# Fitting a minibinder to a leucyl/phenylalanyl transferase

The surface this binder covered on leucyl/phenylalanyl-tRNA--protein transferase, from Alphaproteobacteria, combined helices, strands and loops. Hydrophobic side chains lay alongside charged and polar ones, and the 74-residue minibinder met them mainly with its beta strands.

Target sequence: MLGIFPMSDSRNSEKTYFVNPEQRGVIPIKEFHVSKSLLRLIRKRPFKITLNNAFPEVIKSCATINRTDTWINNEIETLFVQLNKQHYAHSIECWKDDKLVGGIYGIAIGGVYFAESMFSSVSNASKIALVNLVARLWKTGFQLLDVQFLNDHLIQFGAYQIKKTDFKQKLEIAMKIKANLYSIGSTDEDFFDCLSEFLQTNTEMS

Starting binder: MSEEEKYKKEIKKLIKKVVKKLGFDEDSEIIVHIIGKLGDVIKAIVEIKDYKKGKYKVKYALVDLPENEVILNQ

Structure prediction before any mutation:
């Protein structure tokens, strides 16, 4: 579960509190780790995957299910939906029996994806959303995946902390890249092909 | 003035310097929502309301106040 800065004291609050960690959490795109148990789950294709099909529902679910996302209030939700309509914010959705059961959303700028939050209403749905996001970021040329906080959940994927100064350097380099999440097809089969290629390539590179 | 209000004021000043280049009237209303920090870099969502042209745009901003730099999504 991704943490988001800033923190709000209610969904209807207009106040935002700063949190500025000295260490910044990042997920390695090429070195992203997938456990054997998660790999077996991926191969079963338990969820249908979509891109930007339900962004308003994803951010609302993050706000209502995740206790750490109390900063997401009605005003912030509306603003992210506008960013999605303008093609700067993006969501990956996991569906089971036509019900939204997981997702992740964030901001794409240059070659950077700023992951803002994710949710899971059934086991492993957010993990599957994250794996599909990372595979897509890899294939479409993104260089940096920011997650702000490092937590125990993200360590399993190879997430690590870097100093704020090192992060700024990585950010500057990545911002010069012009990556586009839509530079490949986005059907459910396209997601599966992309993920399969990612897993095969990274297994051969390890 | 709170530290957050100081940051919003400075970010608004930086955005006003470029609002005309973004195709908005220079009298456009600018509203800043700070959503986090990355060291000296501030993450913000910026609303630009051009009442004369009936335009409304939301921008994601990365702001480096010590360097007086702002990066807006295009």

At the start, binder Ile45 and Val58 rested on the target helix bearing Leu79 and Leu83, while binder Lys43 and Tyr60 both reached target Glu116. Each mutant was built on the best design so far and compared with it. Every structure and binding effect here came from computation, not experiment.

## The strands facing the target's helix and sheet

The mutant combining p.Ile31Arg, p.Val41Trp and p.Ile45Leu was worth a look, because it improved predicted binding. Binder positions 31 and 41 had lacked steady partners. Now Arg31 formed a salt bridge with target Glu75, and Trp41 lay against target Lys164, whose long carbon chain can support an aromatic ring. Binder Leu45 kept target Leu79 and Phe80 but traded Leu83 for Ile76.

The binder shifted and let go of target Phe18. The new contacts probably outweighed that loss, though no replacement could take sole credit. All three were carried forward.

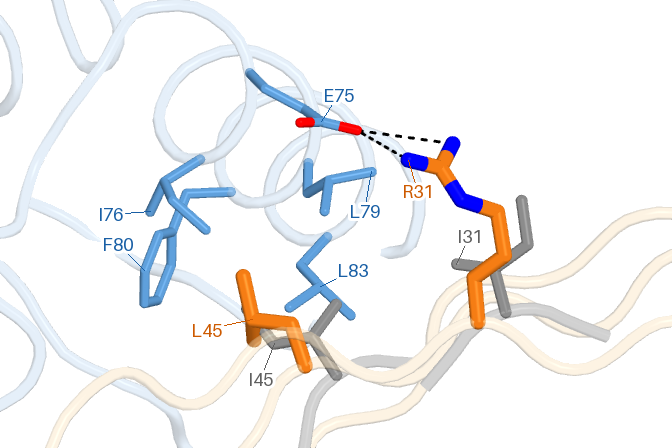
Binder p.Ile45Leu and p.Ile31Arg near target Glu75, Leu79 and Phe80, with old side chains gray, new ones orange and target residues blue. Here and below, any dashes link polar atoms that lie close in one sampled model; the discussion ignores those that don't recur across predictions.

The binder with p.Lys43Ile, p.Tyr60Ile and p.Leu72Ile was predicted to fall far short of the best design so far. Binder Lys43 had formed salt bridges with target Glu116 and Asp146, and binder Tyr60 had hydrogen-bonded to that same glutamate. Binder Leu72 had no regular partner. The mutant could not be placed reliably, plausibly because isoleucine's side chain offers neither a charge nor a hydrogen bond.

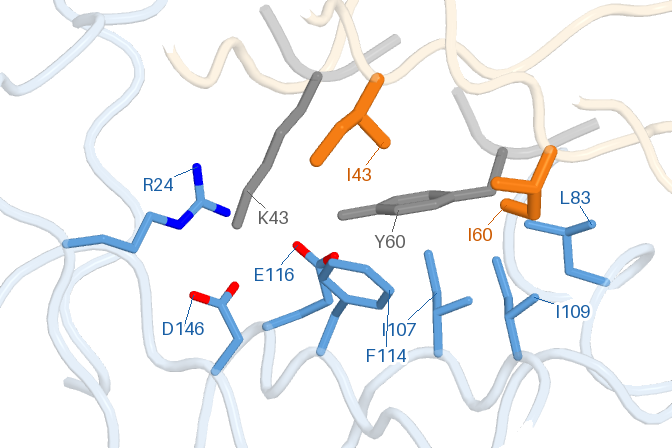
Binder p.Tyr60Ile and p.Lys43Ile among target Ile107, Phe114, Glu116 and Asp146.

Relative to the best design so far, p.Lys43Tyr with p.Leu45Glu made a much poorer predicted binder. No trustworthy arrangement of the complex emerged. Tyrosine removed the positive charge beside target Glu116, while glutamate brought a negative one where leucine had nestled among target Ile76, Leu79 and Phe80. Burying an unpaired charge is costly, but either replacement could have done the damage.

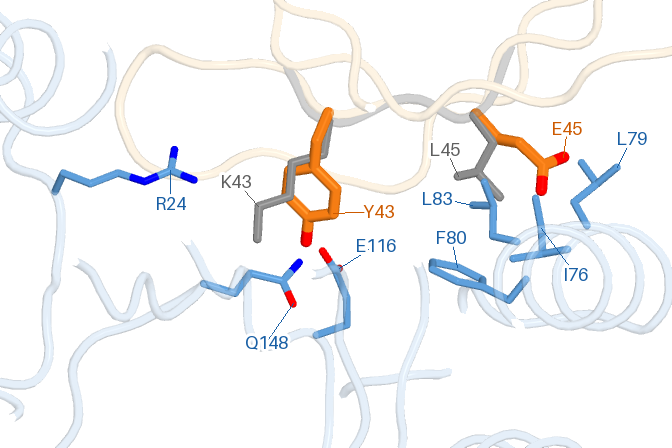
Binder p.Lys43Tyr and p.Leu45Glu overlaid on the earlier pose, with target Leu79, Phe80 and Glu116.

For predicted binding, the pair p.Arg31Phe and p.Glu47Tyr was harmful. Binder Phe31 gave up the salt bridge to target Glu75 and found nothing lasting in its place. Binder Tyr47 touched target Leu79 as the glutamate had, without its like charge near target Glu75. That relief apparently did not make up for the lost bridge or the accompanying shift in pose.

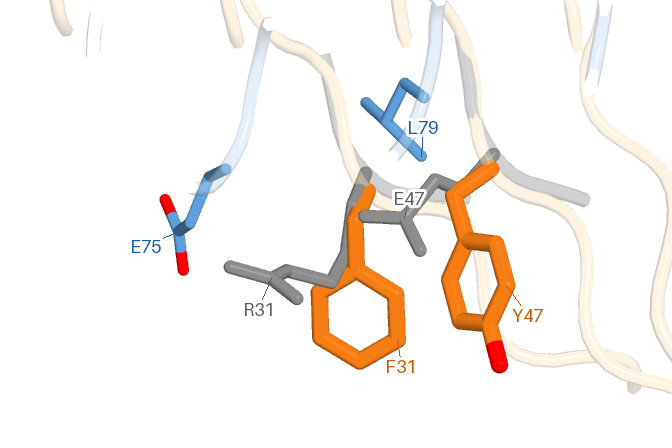
Binder p.Glu47Tyr and p.Arg31Phe beside target Glu75 and Leu79.

## Around the target's Lys164 helix

Together, p.Trp41Asn and p.Gln74Leu rendered the modelled binder far less sticky toward the target. Binder Trp41 had leaned on target Lys164, whereas binder Gln74 had only grazed target Tyr88. Losing the large ring seemed the likelier cause, although the mutant's position was too uncertain to check.

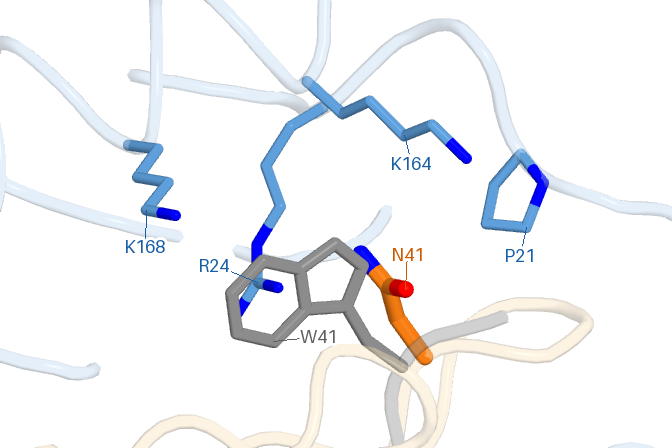
Binder p.Trp41Asn near target Arg24, Lys164 and Lys168.

The pairing of p.Gly39Leu and p.Val58Ala deserved a look, because it impaired computed binding. In a binder loop, Leu39 reached target Gln23, Arg24, Lys164 and Phe167, where glycine had made no steady contact. Binder Ala58, however, only skimmed target Leu79, Gln82 and Leu83, against which valine had sat snugly. The pose moved, and the added loop contacts seemingly could not repay a looser fit on that helix or the loss of glycine's flexibility.

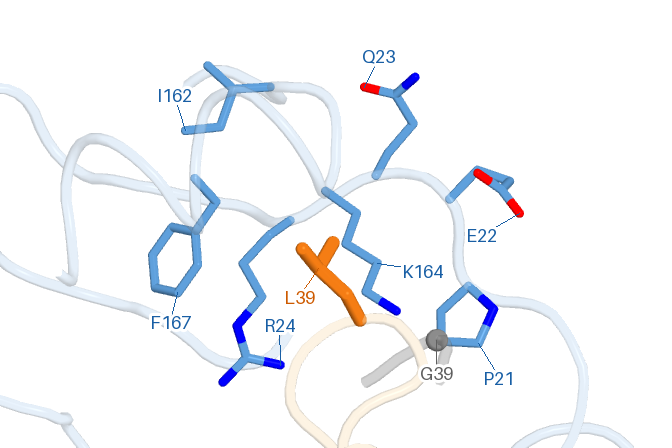
Binder p.Gly39Leu near target Gln23, Arg24, Lys164 and Phe167, with the old binder overlaid on the new pose.

The mutant with p.Glu3Ala, p.Val58Glu and p.Asp64Leu badly underperformed the best design so far in predicted binding. Binder Glu3 had no stable contact to lose. The other replacements put a charge where valine had met target Leu79 and Leu83, and removed a salt bridge to target Lys164. Both were plausible causes, but there was no dependable pose to inspect.

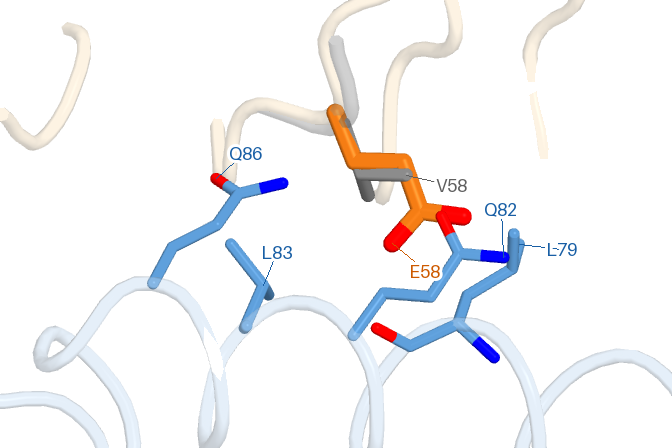
Binder p.Val58Glu overlaid on the earlier pose, facing target Leu79, Gln82, Leu83 and Gln86.

## The binder's tail and first strand

Compared with the best design so far, p.Lys57Arg plus p.Asn73Phe made a better predicted binder. Binder Asn73 had touched target Tyr88 and Ile109; phenylalanine reached a hydrophobic cluster of target Ile109, Phe114, Leu171 and Met175. Binder Arg57 had no steady partner, where lysine had brushed target Gln86.

Burial of the ring was a tempting explanation, but the binder also shifted, bringing its Leu38 onto target Val19 and Gln148. Both replacements were carried forward.

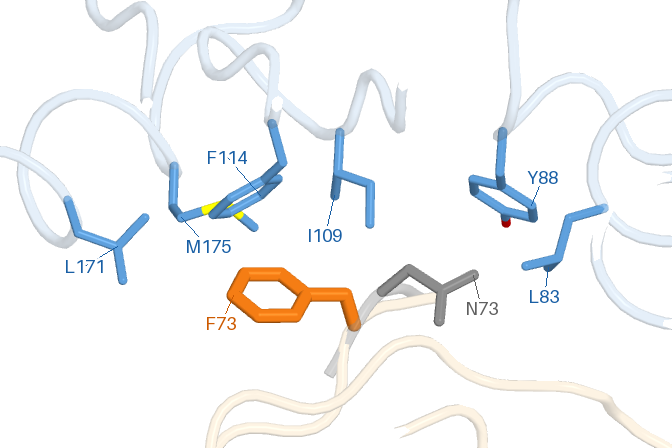
Binder p.Asn73Phe among target Tyr88, Ile109, Phe114, Leu171 and Met175.

For modelled binding, p.Leu38Thr with p.Leu45Gly was very harmful. Binder Thr38 kept target Gln148 and Phe149 but lost Val19. Binder Gly45, lacking a side chain, lost target Phe80 and hardly reached Leu79, probably leaving a gap in the hydrophobic packing. The binder moved and its helix picked up target Phe5 and Met7, without rescuing the result.

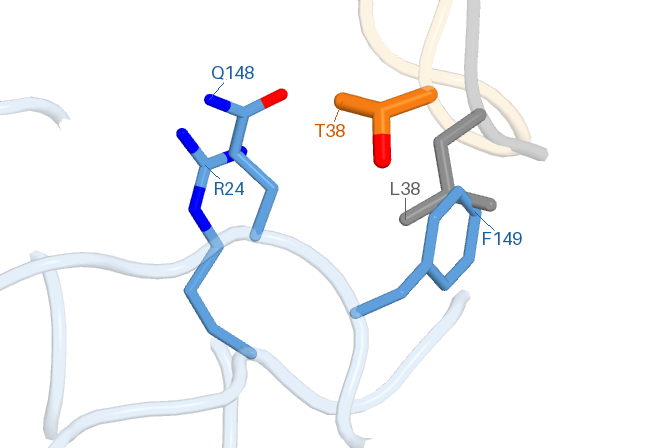
Binder p.Leu38Thr near target Arg24, Gln148 and Phe149, with the old binder overlaid on the new pose.

The replacements p.Ile35Lys and p.Glu47Met were predicted to leave the binder much less sticky. Binder Ile35 had rested on target Ile76 and Phe80, an oily setting likely to disfavor lysine's charge. Binder Met47 removed the acid that had sat near target Glu75 and Leu79, but without a credible pose its contribution remained unclear.

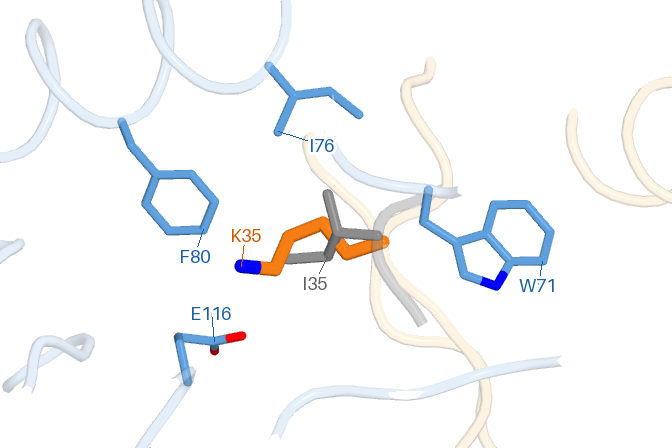
Binder p.Ile35Lys overlaid on the earlier pose, near target Trp71, Ile76 and Phe80.

## The middle of the sheet and its rim

The trio p.Leu45Phe, p.Glu47Trp and p.Val58Asn merited a look, because it sharply impaired predicted binding. All three binder positions had touched target Leu79, and the mutant found no convincing placement. Two bulky rings may have crowded that helix, while asparagine put a polar group where valine had met leucines.

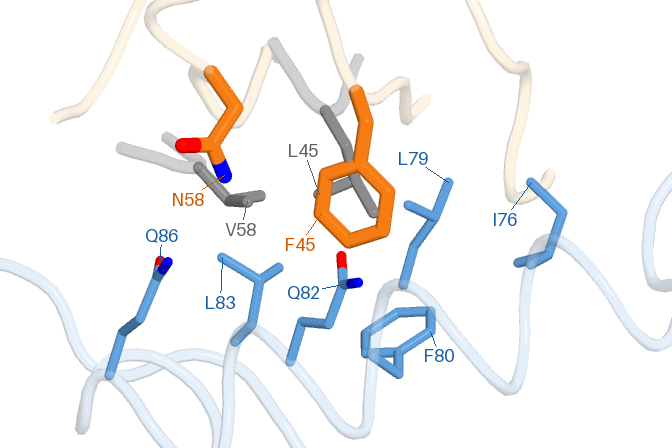
Binder p.Leu45Phe and p.Val58Asn beside target Leu79, Phe80 and Leu83.

The binder with p.Asp40Glu and p.Glu69Gly trailed the best design so far in computed binding. Binder Glu40 preserved the salt bridge to target Lys164 and added packing there, but binder Gly69 lost the bridge to target Lys168. As the pose shifted, binder Leu38 swapped its partners for target Phe167, and binder Arg31 regained target Glu75. The lost bridge, or a strand loosened by glycine, may have tipped the balance.

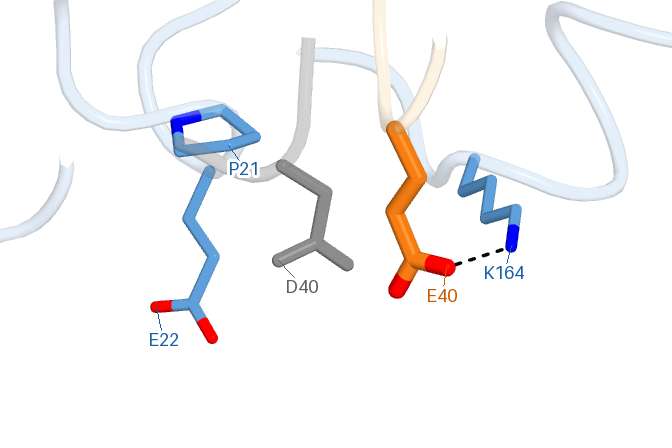
Binder p.Asp40Glu near target Pro21, Glu22 and Lys164.

Against the best design so far, p.Gly39Ala, p.Glu47Phe and p.Gln74Met yielded a far poorer predicted binder. Binder Ala39 still only brushed target Pro21, and binder Phe47 still touched target Leu79. Binder Met74 lay against target Tyr88 and Ile109, but the backbone hydrogen bond to that tyrosine was gone. The pose also moved, separating binder Leu45 from target Phe80 and binder Val58 from target Leu79, which may explain the size of the drop.

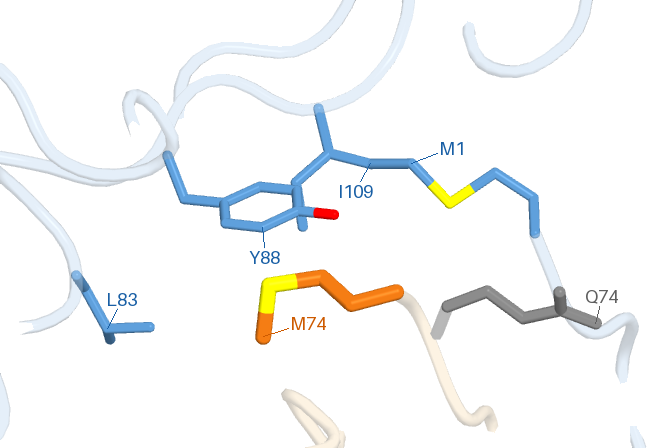
Binder p.Gln74Met near target Tyr88 and Ile109, with the old binder overlaid on the new pose.

## From the target's Gln148 to its Glu116

For predicted binding, p.Leu38Asn with p.Phe73Asn was highly beneficial. Binder Leu38 had touched target Val19, Gln148 and Phe149; asparagine kept the phenylalanine contact and hydrogen-bonded to the backbone of target Gln148, a job suited to its amide. Binder position 73 regained its original asparagine, leaving most of the hydrophobic cluster to sit by target Tyr88 and Ile109.

Elsewhere, binder Lys43 settled against target Glu116, and target Gln86 gained packing from binder Arg57 and a backbone hydrogen bond with binder Val58. The ring at binder position 73 was evidently dispensable here, though the two replacements' effects could not be separated. Both were carried forward.

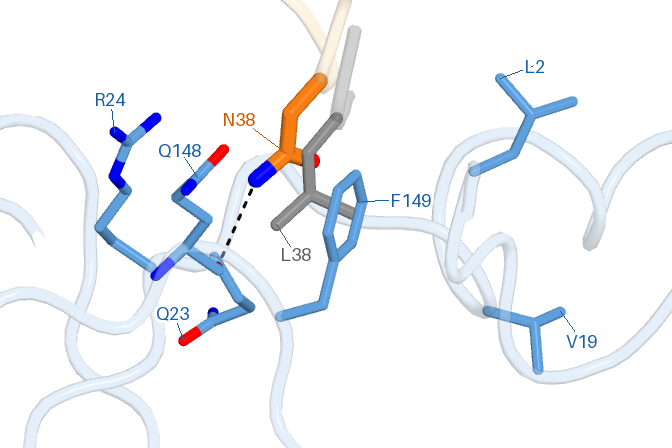
Binder p.Leu38Asn beside target Val19, Gln148 and Phe149.

Combining p.Leu45Phe, p.Glu47Asp and p.Glu67Tyr rendered the modelled binder far less sticky. Binder Phe45 added target Ile76 and Leu83 to its partners, the shorter binder Asp47 scarcely reached target Leu79, and binder Tyr67 rested on target Lys164, which glutamate had only grazed. Meanwhile, binder His33 lost target Glu75 and Ile76, and binder Asn38 still bonded to target Gln148 but no longer to its backbone. The larger ring may have disturbed its neighbors, but the contacts did not clearly explain so large a loss.

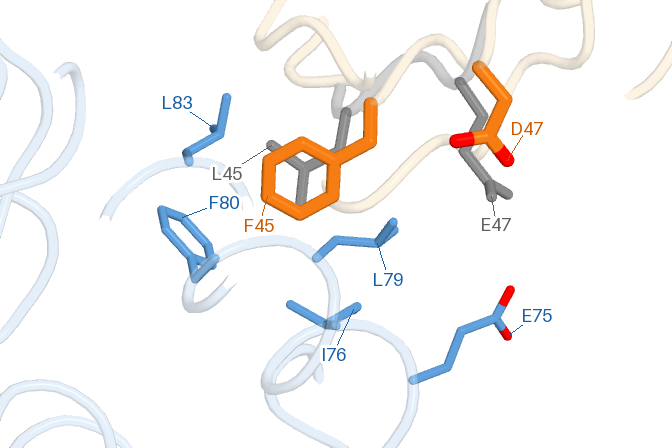
Binder p.Leu45Phe and p.Glu47Asp facing target Glu75, Ile76, Leu79, Phe80 and Leu83.

The mutant carrying p.His33Lys and p.Tyr60Ile was worth examining, because it greatly weakened predicted binding. Binder His33 had lain across target Glu75, Ile76 and Leu79. Binder Tyr60 had touched target Ile107 and Phe114 while hydrogen-bonding to Glu116. As in the earlier mutant with isoleucine there, no reliable pose emerged, suggesting that the tyrosine mattered, although it was never replaced alone.

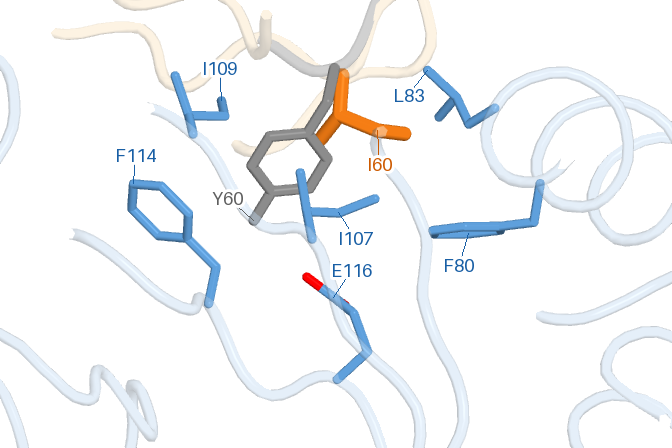
Binder p.Tyr60Ile overlaid on the earlier pose, with target Ile107, Phe114 and Glu116.

## The interface as a whole

The best design overall was the mutant that introduced p.Leu38Asn and p.Phe73Asn. It differed from the start by p.Ile31Arg, p.Leu38Asn, p.Val41Trp, p.Ile45Leu and p.Lys57Arg. Its predicted binding was far better than the starting binder's, and its interface was modelled with confidence.

Final sequence: MSEEEKYKKEIKKLIKKVVKKLGFDEDSEIRVHIIGKNGDWIKALVEIKDYKKGKYRVKYALVDLPENEVILNQ

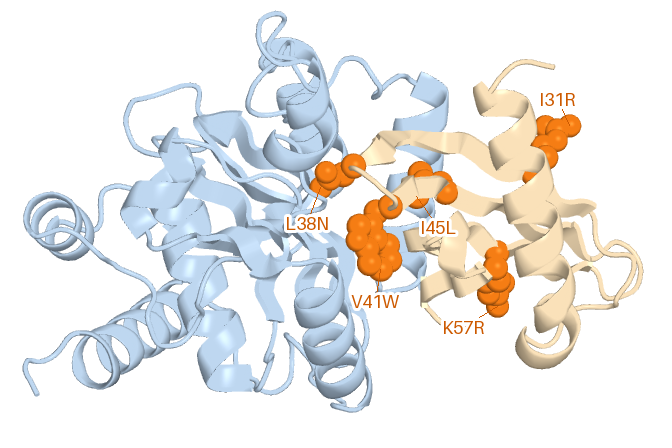
The whole final complex, with the target pale blue, the binder pale orange and side chains that differ from the start as orange spheres.

Because replacements always came in groups, the lessons for single positions remained inferences. Against the target helix bearing Ile76, Leu79, Phe80 and Leu83, the predictions favored medium-sized aliphatic side chains: binder Ile35, Leu45 and Val58, flanked by His33. Mutants that put charges at those aliphatic positions, shrank position 45 or 58, or put phenylalanine at 45 all fared worse. So did every mutant replacing binder Glu47, despite its like charge near target Glu75.

Around that core, the predictions favored specific partners: binder Lys43 and Tyr60 for target Glu116, a broad ring at binder position 41 for target Lys164 and Phe167, and an amide at binder position 38 for the backbone of target Gln148. Acids at binder positions 40, 64 and 69 complemented target Lys164 and Lys168. Above all, the predictions favored keeping the hydrophobic center snug and these polar pairs intact, and disfavored trading either for extra contact at the rim.